# Minibinder against the Rhodospirillales ester cyclase: mutation log

The target is an ester cyclase from Rhodospirillales; the chain below may be one domain of it. The binder is a 63-residue minibinder. Nothing here was measured: the poses are computed, and the changes in binding reflect how a structure prediction model rated each variant's interface. Whether any of these designs really binds is unknown.

Target sequence: MFYDKPIFDNDKQRLRLYFQSMSEQQIEANRLLVNRFYHELWNEHQFEIAEEIMTEDVTFHGALGKETKGITGLIDYIRKLHDTFPDFRISVEDLVAEEQKIAACLTYRGTHEAEIFGIEPQGQLAQFVGVGIFIVRADLITHVWELGDRLTLLQQLNEPEHDDSILDMDSPPTDTREKRVAEWDE

Starting design: SPYLERLERLLREAGDSQVELYEIDKEAVKVLDDMDAAGEPFSEESYAMLMRLAAMLERRRRQ

Backbone model:
Amino acid sequence: MFYDKPIFDNDKQRLRLYFQSMSEQQIEANRLLVNRFYHELWNEHQFEIAEEIMTEDVTFHGALGKETKGITGLIDYIRKLHDTFPDFRISVEDLVAEEQKIAACLTYRGTHEAEIFGIEPQGQLAQFVGVGIFIVRADLITHVWELGDRLTLLQQLNEPEHDDSILDMDSPPTDTREKRVAEWDE
Amino acid sequence: SPYLERLERLLREAGDSQVELYEIDKEAVKVLDDMDAAGEPFSEESYAMLMRLAAMLERRRRQ
């Protein structure tokens, strides 16, 4: 090959495109893994695909703070959430992907049908946003770290149909979602 | 040349199953871009090393 009379500038560009295209294919494969994780595993309950997309010892830190280890632990948690929110759905609003790491912007939705966090169900619709960070090695998900807006969720699960107490807060006019946490940080 | 040293390292890494293929792909592109930015001529030696690197990576991808 390299003994054929190459035009060096053309050969250099072909090699650059080769290596670059392989990197880009890895990024697209990673996007597929994350989409399968949410669509096929979480939303469609296709638990048989778990070994196709993640390692046996996968680590998971869920949007609600639950940690699991291994495929079995994750699947058990997914089932528990669907018992609590039978129509639970995770929407991928955006993905930012690199060759090893992927960030997902997420919306979680579900109807509250079983006790969670000590709160009895009243059939409330829960909807909150979150983020997921994925690590991929050897074409398999090895780590998932999610953070969800639990304050919004808890407010939705505890709010009566009409709650004038929220409208009458006397505290400074600050957004409670940006609450002051300095006491905890110190 | 520091670029030939970088390519030689990539050839060693291509034989190491602990090094992810995409890391080698990215560094190969970076070496080429760094050579261009520095005005370093693209030699027959660099070409041969990159062709061998590509062949090694193709063999690993088929495994």
């Amino acid at each position: 090959m390299f003994y054929d009379k190459p035009i060096f500038d053309n050969d250099k560009q072909r090699l650059r495109l080769y290596f670059q295209s392989m990197s880009e294919q890895q990024i697209e494969a990673n996007r597929l893994l994350v989409n399968r994780f949410y669509h096929e595993l979480w939303n469609e309950h296709q638990f048989e695909i778990a070994e196709e997309i993640m390692t046996e010892d996968v680590t998971f830190h869920g949007a609600l703070g639950k940690e699991t280890k291994g495929i079995t632990g994750l699947i058990d948690y997914i089932r528990k959430l669907h018992d609590t929110f039978p129509d639970f759905r995770i929407s991928v609003e955006d993905l930012v992907a690199e060759e090893q790491k992927i960030a997902a912007c997420l919306t979680y939705r579900g109807t509250h049908e079983a006790e969670i966090f000590g709160i009895e169900p009243q059939g409330q619709l829960a909807q909150f946003v979150g983020v997921g960070i994925f690590i991929v090695r050897a074409d398999l998900i090895t780590h998932v770290w999610e953070l969800g807006d639990r304050l919004t969720l808890l407010q939705q699960l505890n709010e009566p149909e009409h709650d004038d107490s929220i409208l009458d807060m006397d505290s400074p006019p600050t957004d409670t979602r940006e609450k002051r946490v300095a006491e905890w940080d110190e | 040349s520091p670029y030939l040293e970088r390519l030689e390292r990539l050839l060693r890494e291509a034989g190491d199953s602990q090094v992810e293929l995409y890391e080698i792909d990215k560094e190969a592109v970076k070496v080429l871009d760094d050579m261009d930015a520095a005005g370093e001529p693209f030699s027959e030696e660099s070409y041969a090393m990159l062709m061998r690197l590509a062949a090694m990576l193709e063999r690993r991808r088929r495994q």

## The starting design and how it sits

The binder laid its second and third helices, and the loops beside them, against a helical face of the target. The centre was greasy: the binder's Ala28, Val29, Leu50, Leu53, Ala54 and Leu57 met the target's Phe19, with the target's Leu15 and Tyr18 close by. Charged pairs ringed it. Binder Asp33 paired with target Arg16, binder Asp36 with target Lys12, and binder Lys26 with target Glu99. At one edge, the side chain of binder Glu20 hydrogen-bonded to the backbone of target Ala138. At the other, binder Phe42 and Glu44 touched target Phe8.

Each round changed one or two binder residues and was compared with the template, meaning the best design so far.

## Asp36 to Ile with Arg61 to Leu

Asp36, on helix 2, formed a salt bridge with the target's Lys12. Arg61, near the end of helix 3, hydrogen-bonded to the target's Tyr18 and lay against its Met22.

Annotation: Asp36 to Ile with Arg61 to Leu, probably a much worse binder. The template stayed as it was. The model settled on no reliable pose, so there were no new contacts to read. Both mutations swapped a charged side chain for a greasy one, and the loss of Asp36's charge opposite a lysine may have contributed.

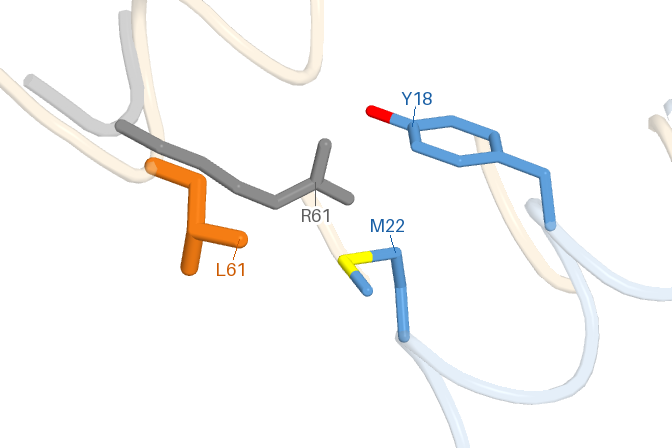
Arg61 to Leu laid onto the earlier design's pose, with the old side chain gray, the new one orange and the target's Tyr18 and Met22 blue. Dashes in these pictures mark polar contacts in a single prediction; the text follows the consensus of the predictions, so the two can differ.

## Ala54 to Arg with Arg61 to Met

Ala54, in the middle of helix 3, sat against the target's Tyr18 and Phe19. Arg61 was again the residue touching the target's Tyr18 and Met22.

Together, these mutations likely disfavored complex formation, and the template was kept. Again the predicted pose was unreliable. Arginine is far larger than alanine and carries a charge, so it probably fitted poorly against two aromatic rings, though the pair cannot be separated.

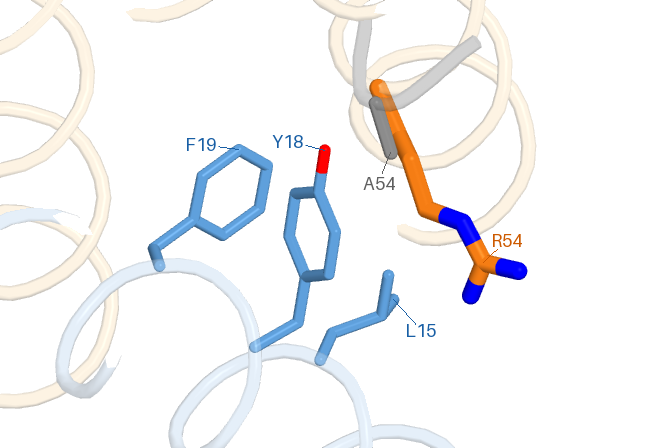
Ala54 to Arg, with the target's Leu15, Tyr18 and Phe19.

## Ser43 to Asp

Ser43, in the loop before helix 3, had no steady contact with the target.

Here's the takeaway for Ser43 to Asp: predicted binding held about steady, and the mutation was not carried forward. The new Asp43 only grazed the target's Phe8, while the binder's Tyr47 picked up a contact with that same phenylalanine. A position this marginal probably had little to lose or gain.

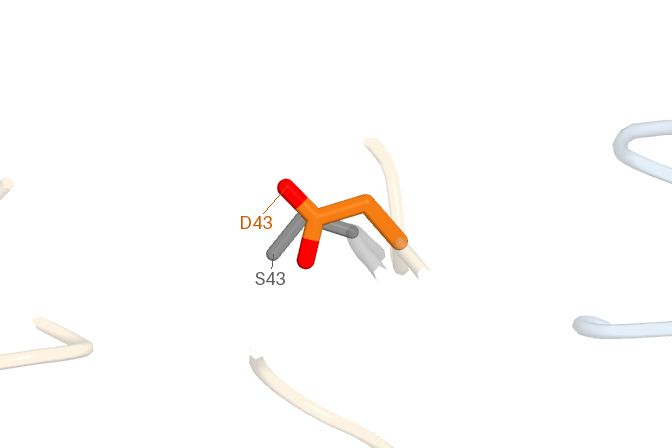
Ser43 to Asp, with no target residue close enough to be drawn.

## Lys26 to Gln with Tyr47 to Met

Lys26, on helix 2, made a salt bridge with the target's Glu99. Tyr47, on helix 3, lay against the target's Asp11 and Leu15.

With Lys26 to Gln and Tyr47 to Met, the predicted affinity of the binder for the target fell, and the template did not change. Gln26 kept a hydrogen bond to target Glu99, but a neutral side chain cannot keep the salt bridge, which may explain part of the drop. Met47 touched target Phe8 and Asp11 instead of Asp11 and Leu15.

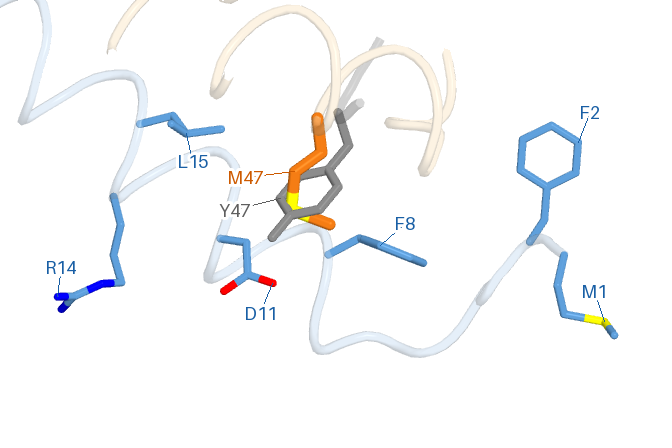
Tyr47 to Met, with the target's Met1, Phe2, Phe8, Asp11, Arg14 and Leu15.

## Leu50 to Glu

Leu50, on helix 3, was part of the greasy centre, against the target's Leu15 and Phe19.

Probably, Leu50 to Glu left the binder holding the target less tightly, and it was dropped. The model gave no dependable pose. The likely reason is that a negative charge is costly to bury between a leucine and a phenylalanine.

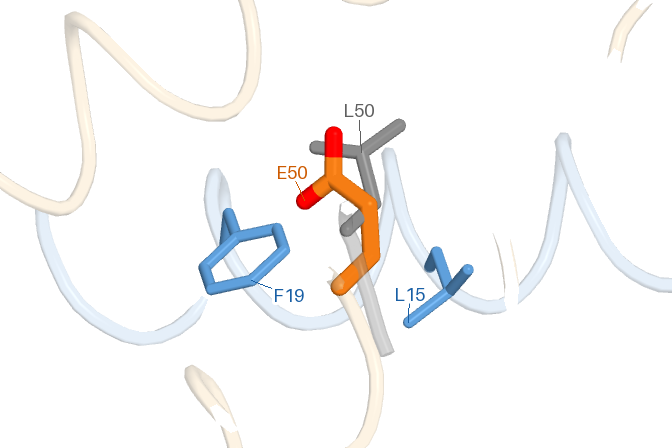
Leu50 to Glu, with the target's Leu15 and Phe19.

## Glu58 to Asp

Glu58, toward the end of helix 3, hydrogen-bonded to the target's Tyr18 and lay against it.

As a variant of the template, Glu58 to Asp was predicted to be about equally effective, and the template kept its glutamate. Asp58 made the same hydrogen bond and the same contact with target Tyr18. It has the same charge and is only slightly shorter, which fits the lack of change.

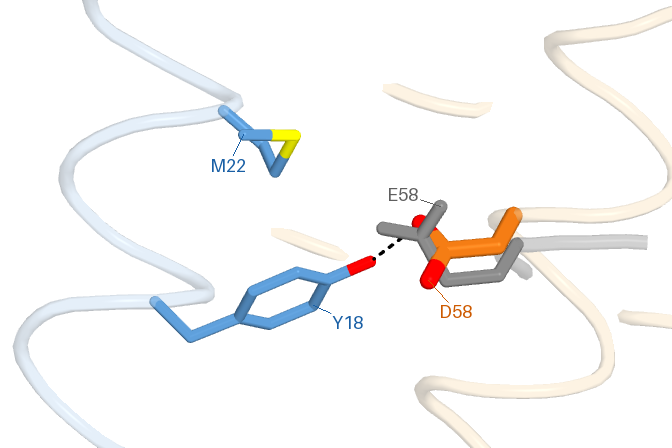
Glu58 to Asp, with the target's Tyr18 and Met22.

## Leu21 to Pro with Tyr47 to Leu

Leu21, at the start of helix 2, had no steady contact with the target. Tyr47 still lay against the target's Asp11 and Leu15.

Annotation: Leu21 to Pro with Tyr47 to Leu, probably a better binder. Both mutations went into the template. Pro21 still touched nothing on the target, and Leu47 met target Phe8 and Asp11, much as Met47 had. Elsewhere, binder Leu57 lost its contact with target Phe19, and binder Arg61 its hydrogen bond to target Tyr18. The contacts do not explain the gain, nor which mutation brought it.

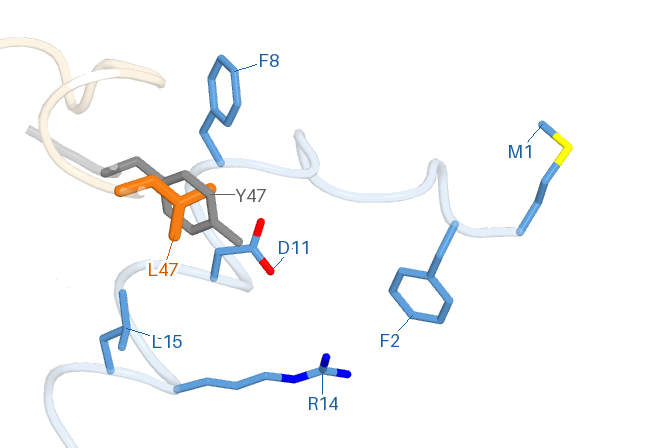
Tyr47 to Leu, with the target's Met1, Phe2, Phe8, Asp11, Arg14 and Leu15.

## Tyr22 to Arg with Arg61 to Lys

Tyr22, near the start of helix 2, lay against the target's Gln26, Glu99 and Gln100. Arg61 now touched only the target's Met22.

Tyr22 to Arg with Arg61 to Lys likely disfavored complex formation, by a wide margin, so the template stood. No trustworthy pose came out. An arginine beside target Glu99 might have looked attractive on charge alone; the contacts give no reason for the failure, and the two mutations were not tested apart.

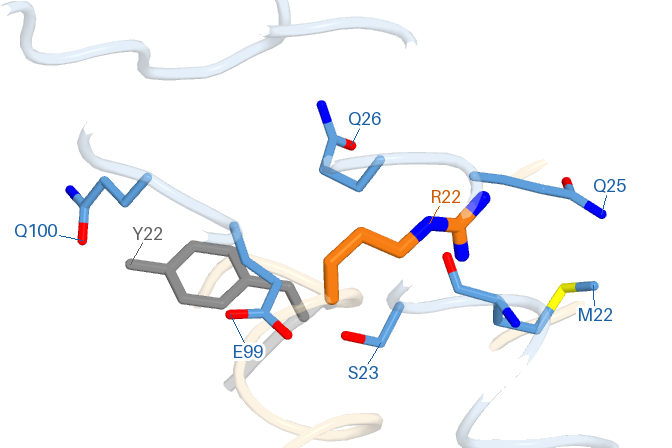
Tyr22 to Arg, with the target's Met22, Ser23, Gln25, Gln26, Glu99 and Gln100.

## Tyr22 to Ser

The same tyrosine was changed again, this time alone and to a much smaller residue.

Here's the takeaway for Tyr22 to Ser: predicted binding improved, and Ser22 joined the template. It still touched target Gln26 and Glu99. Around it, the backbone of binder Gln18 gained a hydrogen bond to target Arg137, binder Glu20 reached target Gln100, and binder Glu23 hydrogen-bonded to Gln100 too. Binder Glu58 lost its contact with target Tyr18. A smaller side chain may have let the neighbouring loop settle closer.

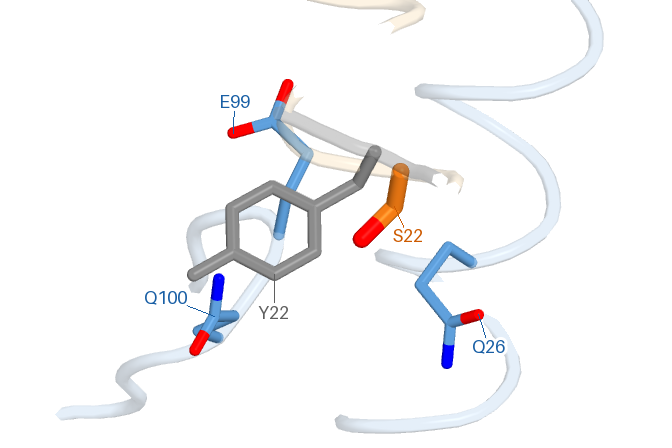
Tyr22 to Ser, with the target's Gln26, Glu99 and Gln100.

## Val29 to Ser

Val29, on helix 2, lay against the target's Arg16, Phe19 and Gln20.

With Val29 to Ser, the predicted affinity of the binder for the target fell, and valine stayed in the template. Ser29 only skimmed the same three residues. Binder Asp36 gained a salt bridge with target Arg16, and binder Glu58 touched target Tyr18 again, yet neither made up the difference. Serine is smaller and more polar, so it probably covered target Phe19 less well.

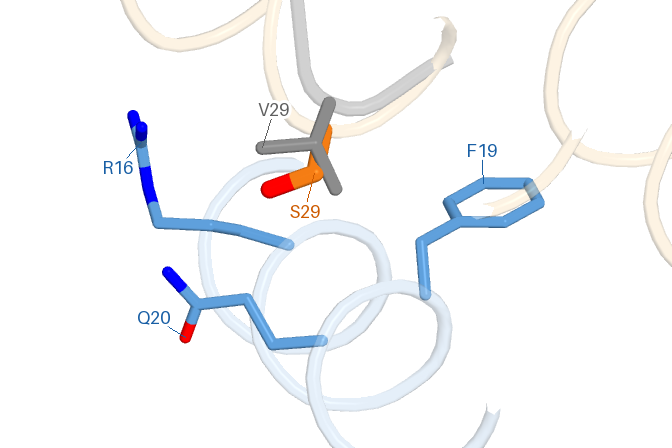
Val29 to Ser, with the target's Arg16, Phe19 and Gln20.

## Glu23 to Arg

Glu23, on helix 2, contacted and hydrogen-bonded to the target's Gln100, but sat near the like charge of the target's Glu99.

Probably, Glu23 to Arg left the binder holding the target about as tightly as before; the template kept Glu23. Arg23 still touched target Gln100 but lost the hydrogen bond. Relief from the like charge may have offset that loss.

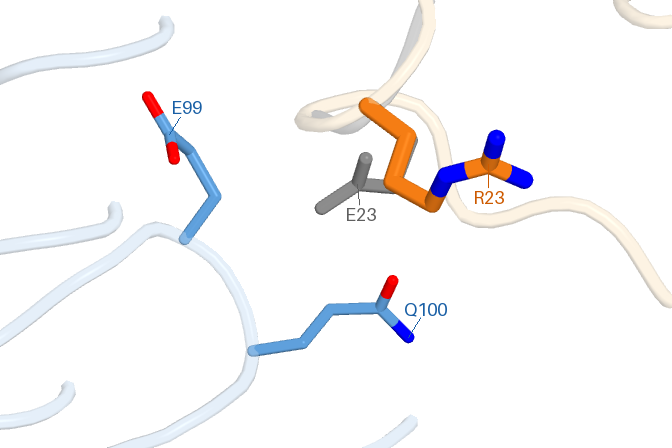
Glu23 to Arg, with the target's Glu99 and Gln100.

## Glu23 to Arg with Asp25 to Ala

The arginine was tried again alongside a change at Asp25, a helix 2 residue lying against the target's Phe19, Met22 and Ser23.

As a variant of the template, the pair was predicted to be about equally effective, and neither mutation was adopted. This time Arg23 kept the hydrogen bond to target Gln100. Ala25 still met target Phe19 and Met22. Binder Leu57 gained contacts with those two residues, while binder Leu50 lost target Leu15, a mixed exchange that fits the flat result.

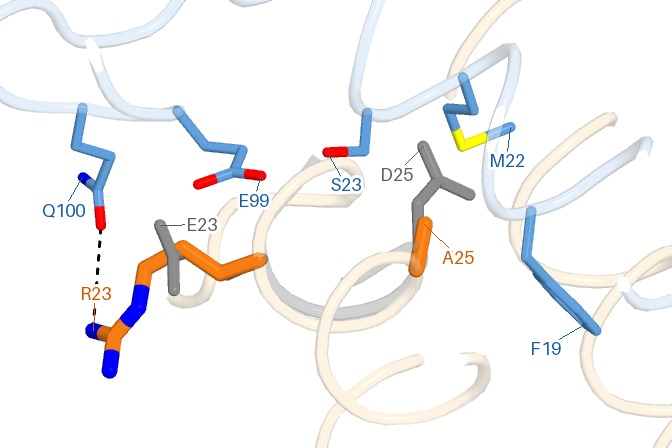
Glu23 to Arg with Asp25 to Ala, with the target's Phe19, Met22, Ser23, Glu99 and Gln100.

## Asp36 to Glu with Glu44 to His

Asp36 still held its salt bridge with the target's Lys12. Glu44, at the start of helix 3, lay against the target's Phe8.

Annotation: Asp36 to Glu with Glu44 to His, probably a neutral change. The template was left alone. Glu36 kept the salt bridge with target Lys12, as its unchanged charge would allow, and His44 kept the contact with target Phe8.

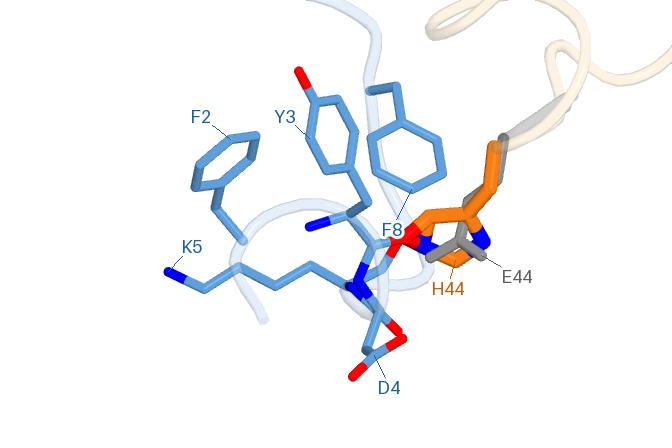
Glu44 to His, with the target's Phe2, Tyr3, Asp4, Lys5 and Phe8.

## Ser22 to Ala with Ser43 to Asp

Ser22 touched the target's Gln26 and Glu99. Ser43, in the loop, still had no steady contact.

Ser22 to Ala with Ser43 to Asp likely favored complex formation, and both entered the template. Ala22 touched the same two target residues, and Asp43 again only grazed target Phe8. Binder Glu23 lost its hydrogen bond to target Gln100. The contacts do not account for the gain. Ser43 to Asp had been neutral alone in an earlier template, which hints at Ala22 without proving it.

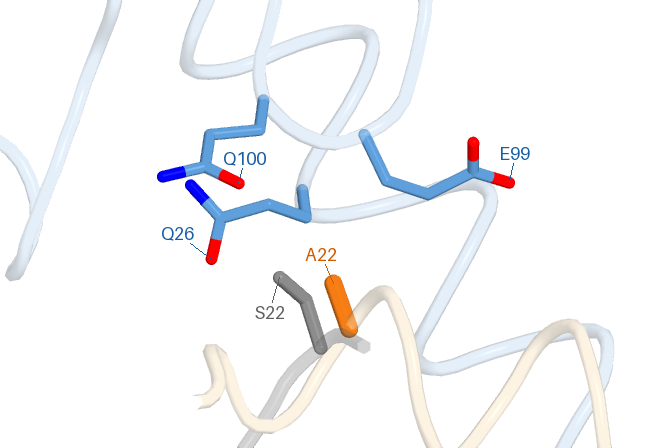
Ser22 to Ala, with the target's Gln26, Glu99 and Gln100.

## Leu50 to Thr with Met51 to Phe

Leu50 lay against the target's Leu15 and Phe19, and its neighbour Met51 against Leu15.

Here's the takeaway for Leu50 to Thr with Met51 to Phe: predicted binding held about steady, and the template was unchanged. Thr50 kept both contacts, while Phe51 barely reached target Leu15. Binder Leu32 gained target Phe19, binder Pro41 gained target Ile7, and the backbones of binder Phe42 and target Phe8 formed a hydrogen bond. Uncharged threonine was evidently easier to accommodate in the model than glutamate had been.

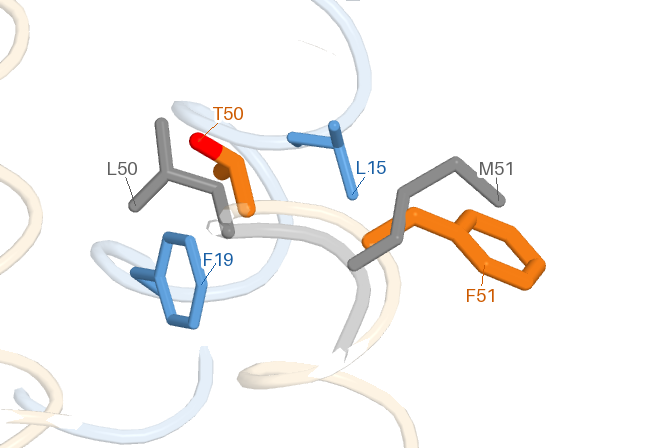
Leu50 to Thr with Met51 to Phe, with the target's Leu15 and Phe19.

## Glu20 to Asp

By now Glu20, in the loop before helix 2, did a lot: a salt bridge with the target's Arg137, a side-chain hydrogen bond to the backbone of Ala138, and contact with Gln100.

With Glu20 to Asp, the predicted affinity of the binder for the target fell sharply, and glutamate stayed. Asp20 kept the bond to the Ala138 backbone and gained one to target Gln100, but the salt bridge was gone, as was the hydrogen bond from binder Gln18's backbone to target Arg137. Aspartate is one carbon shorter, probably too short to serve both partners.

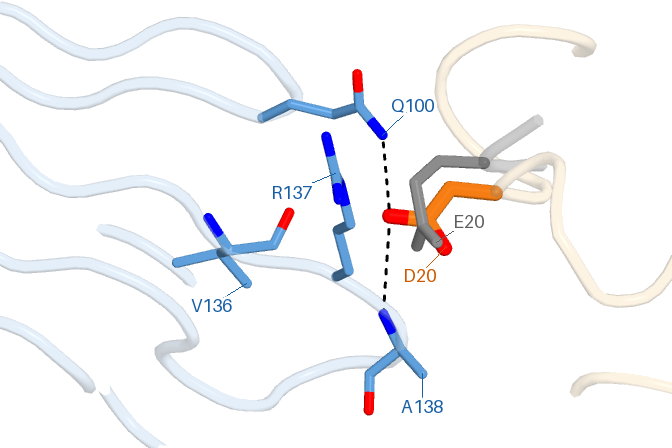
Glu20 to Asp, with the target's Gln100, Val136, Arg137 and Ala138.

## Glu20 to Tyr with Glu23 to Leu

Glu20 had the same roles as before. Glu23 now had only the target's Glu99 nearby, a like charge.

Probably, Glu20 to Tyr with Glu23 to Leu left the binder holding the target far less tightly, and the template stood. No pose could be relied on. Tyrosine has no negative charge to offer target Arg137, a likely part of the loss, though Leu23 was not tested alone.

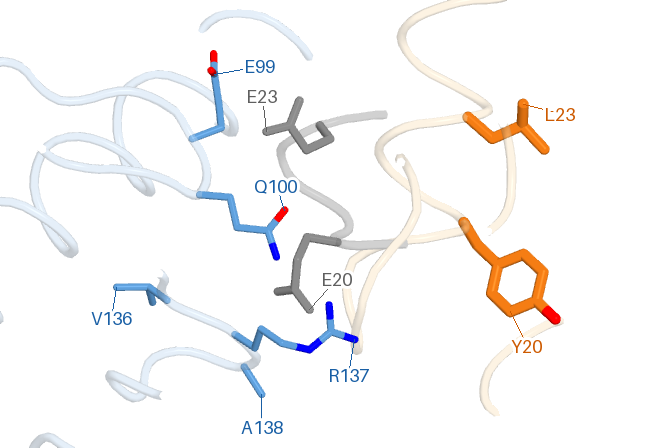
Glu20 to Tyr with Glu23 to Leu, laid onto the earlier design's pose, with the target's Glu99, Gln100, Val136, Arg137 and Ala138.

## Asp43 to Glu with Ala54 to Ser

Asp43 grazed the target's Phe8, and Ala54 lay against the target's Tyr18 and Phe19.

As a variant of the template, the pair was predicted to be about equally effective, and neither mutation was taken up. Glu43 still only grazed target Phe8, and Ser54 kept both of alanine's contacts. Serine is nearly as small as alanine, which fits.

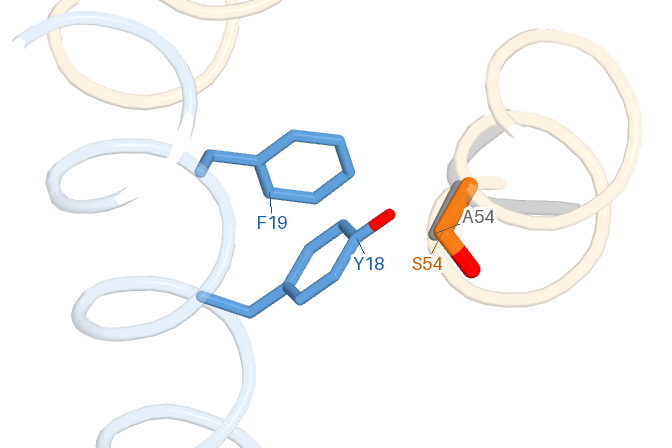
Ala54 to Ser, with the target's Tyr18 and Phe19.

## The best design

The best design was the template left standing after that round. It differs from the start by Leu21 to Pro, Tyr22 to Ala, Ser43 to Asp and Tyr47 to Leu, and was predicted to bind far better than the start.

Final sequence: SPYLERLERLLREAGDSQVEPAEIDKEAVKVLDDMDAAGEPFDEESLAMLMRLAAMLERRRRQ

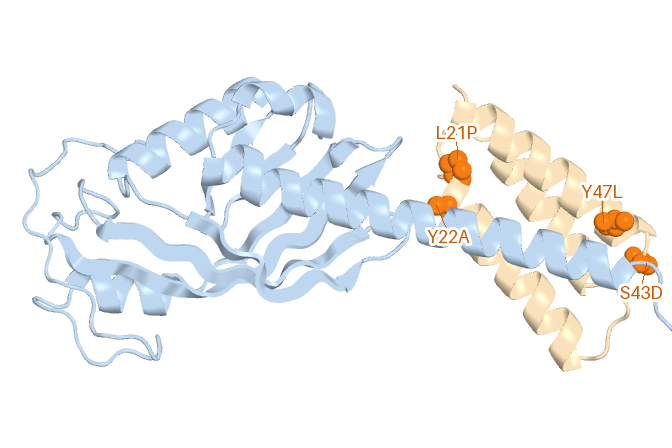
The whole final complex, target pale blue and binder pale orange, with the side chains that differ from the start as orange spheres.

## What this target wants from a binder

The predictions favor a greasy patch over the target's Phe19 and Leu15. Binder position 29 wants valine rather than serine. Position 50 wants an uncharged side chain: glutamate cost binding, while threonine was tolerated beside Phe51. Position 54 wants something small, alanine or serine; arginine appeared only in a losing pair.

Around that patch, charge should answer charge. Glutamate at position 20 is the clearest case, facing target Arg137 and the Ala138 backbone, and even aspartate was predicted to be much worse. An acid at position 36 suits target Lys12, with aspartate and glutamate looking interchangeable. Lysine at 26 suits target Glu99, though its only replacement came with a second mutation.

Position 22 favors a small residue, serine or alanine, over tyrosine. Leucine at 47 came with a gain, but only alongside Pro21. Positions 23, 43 and 58 tolerated the swaps tried alone. Arg61 is best left in place for now: every replacement sat in a losing pair, so its own worth remains unsettled.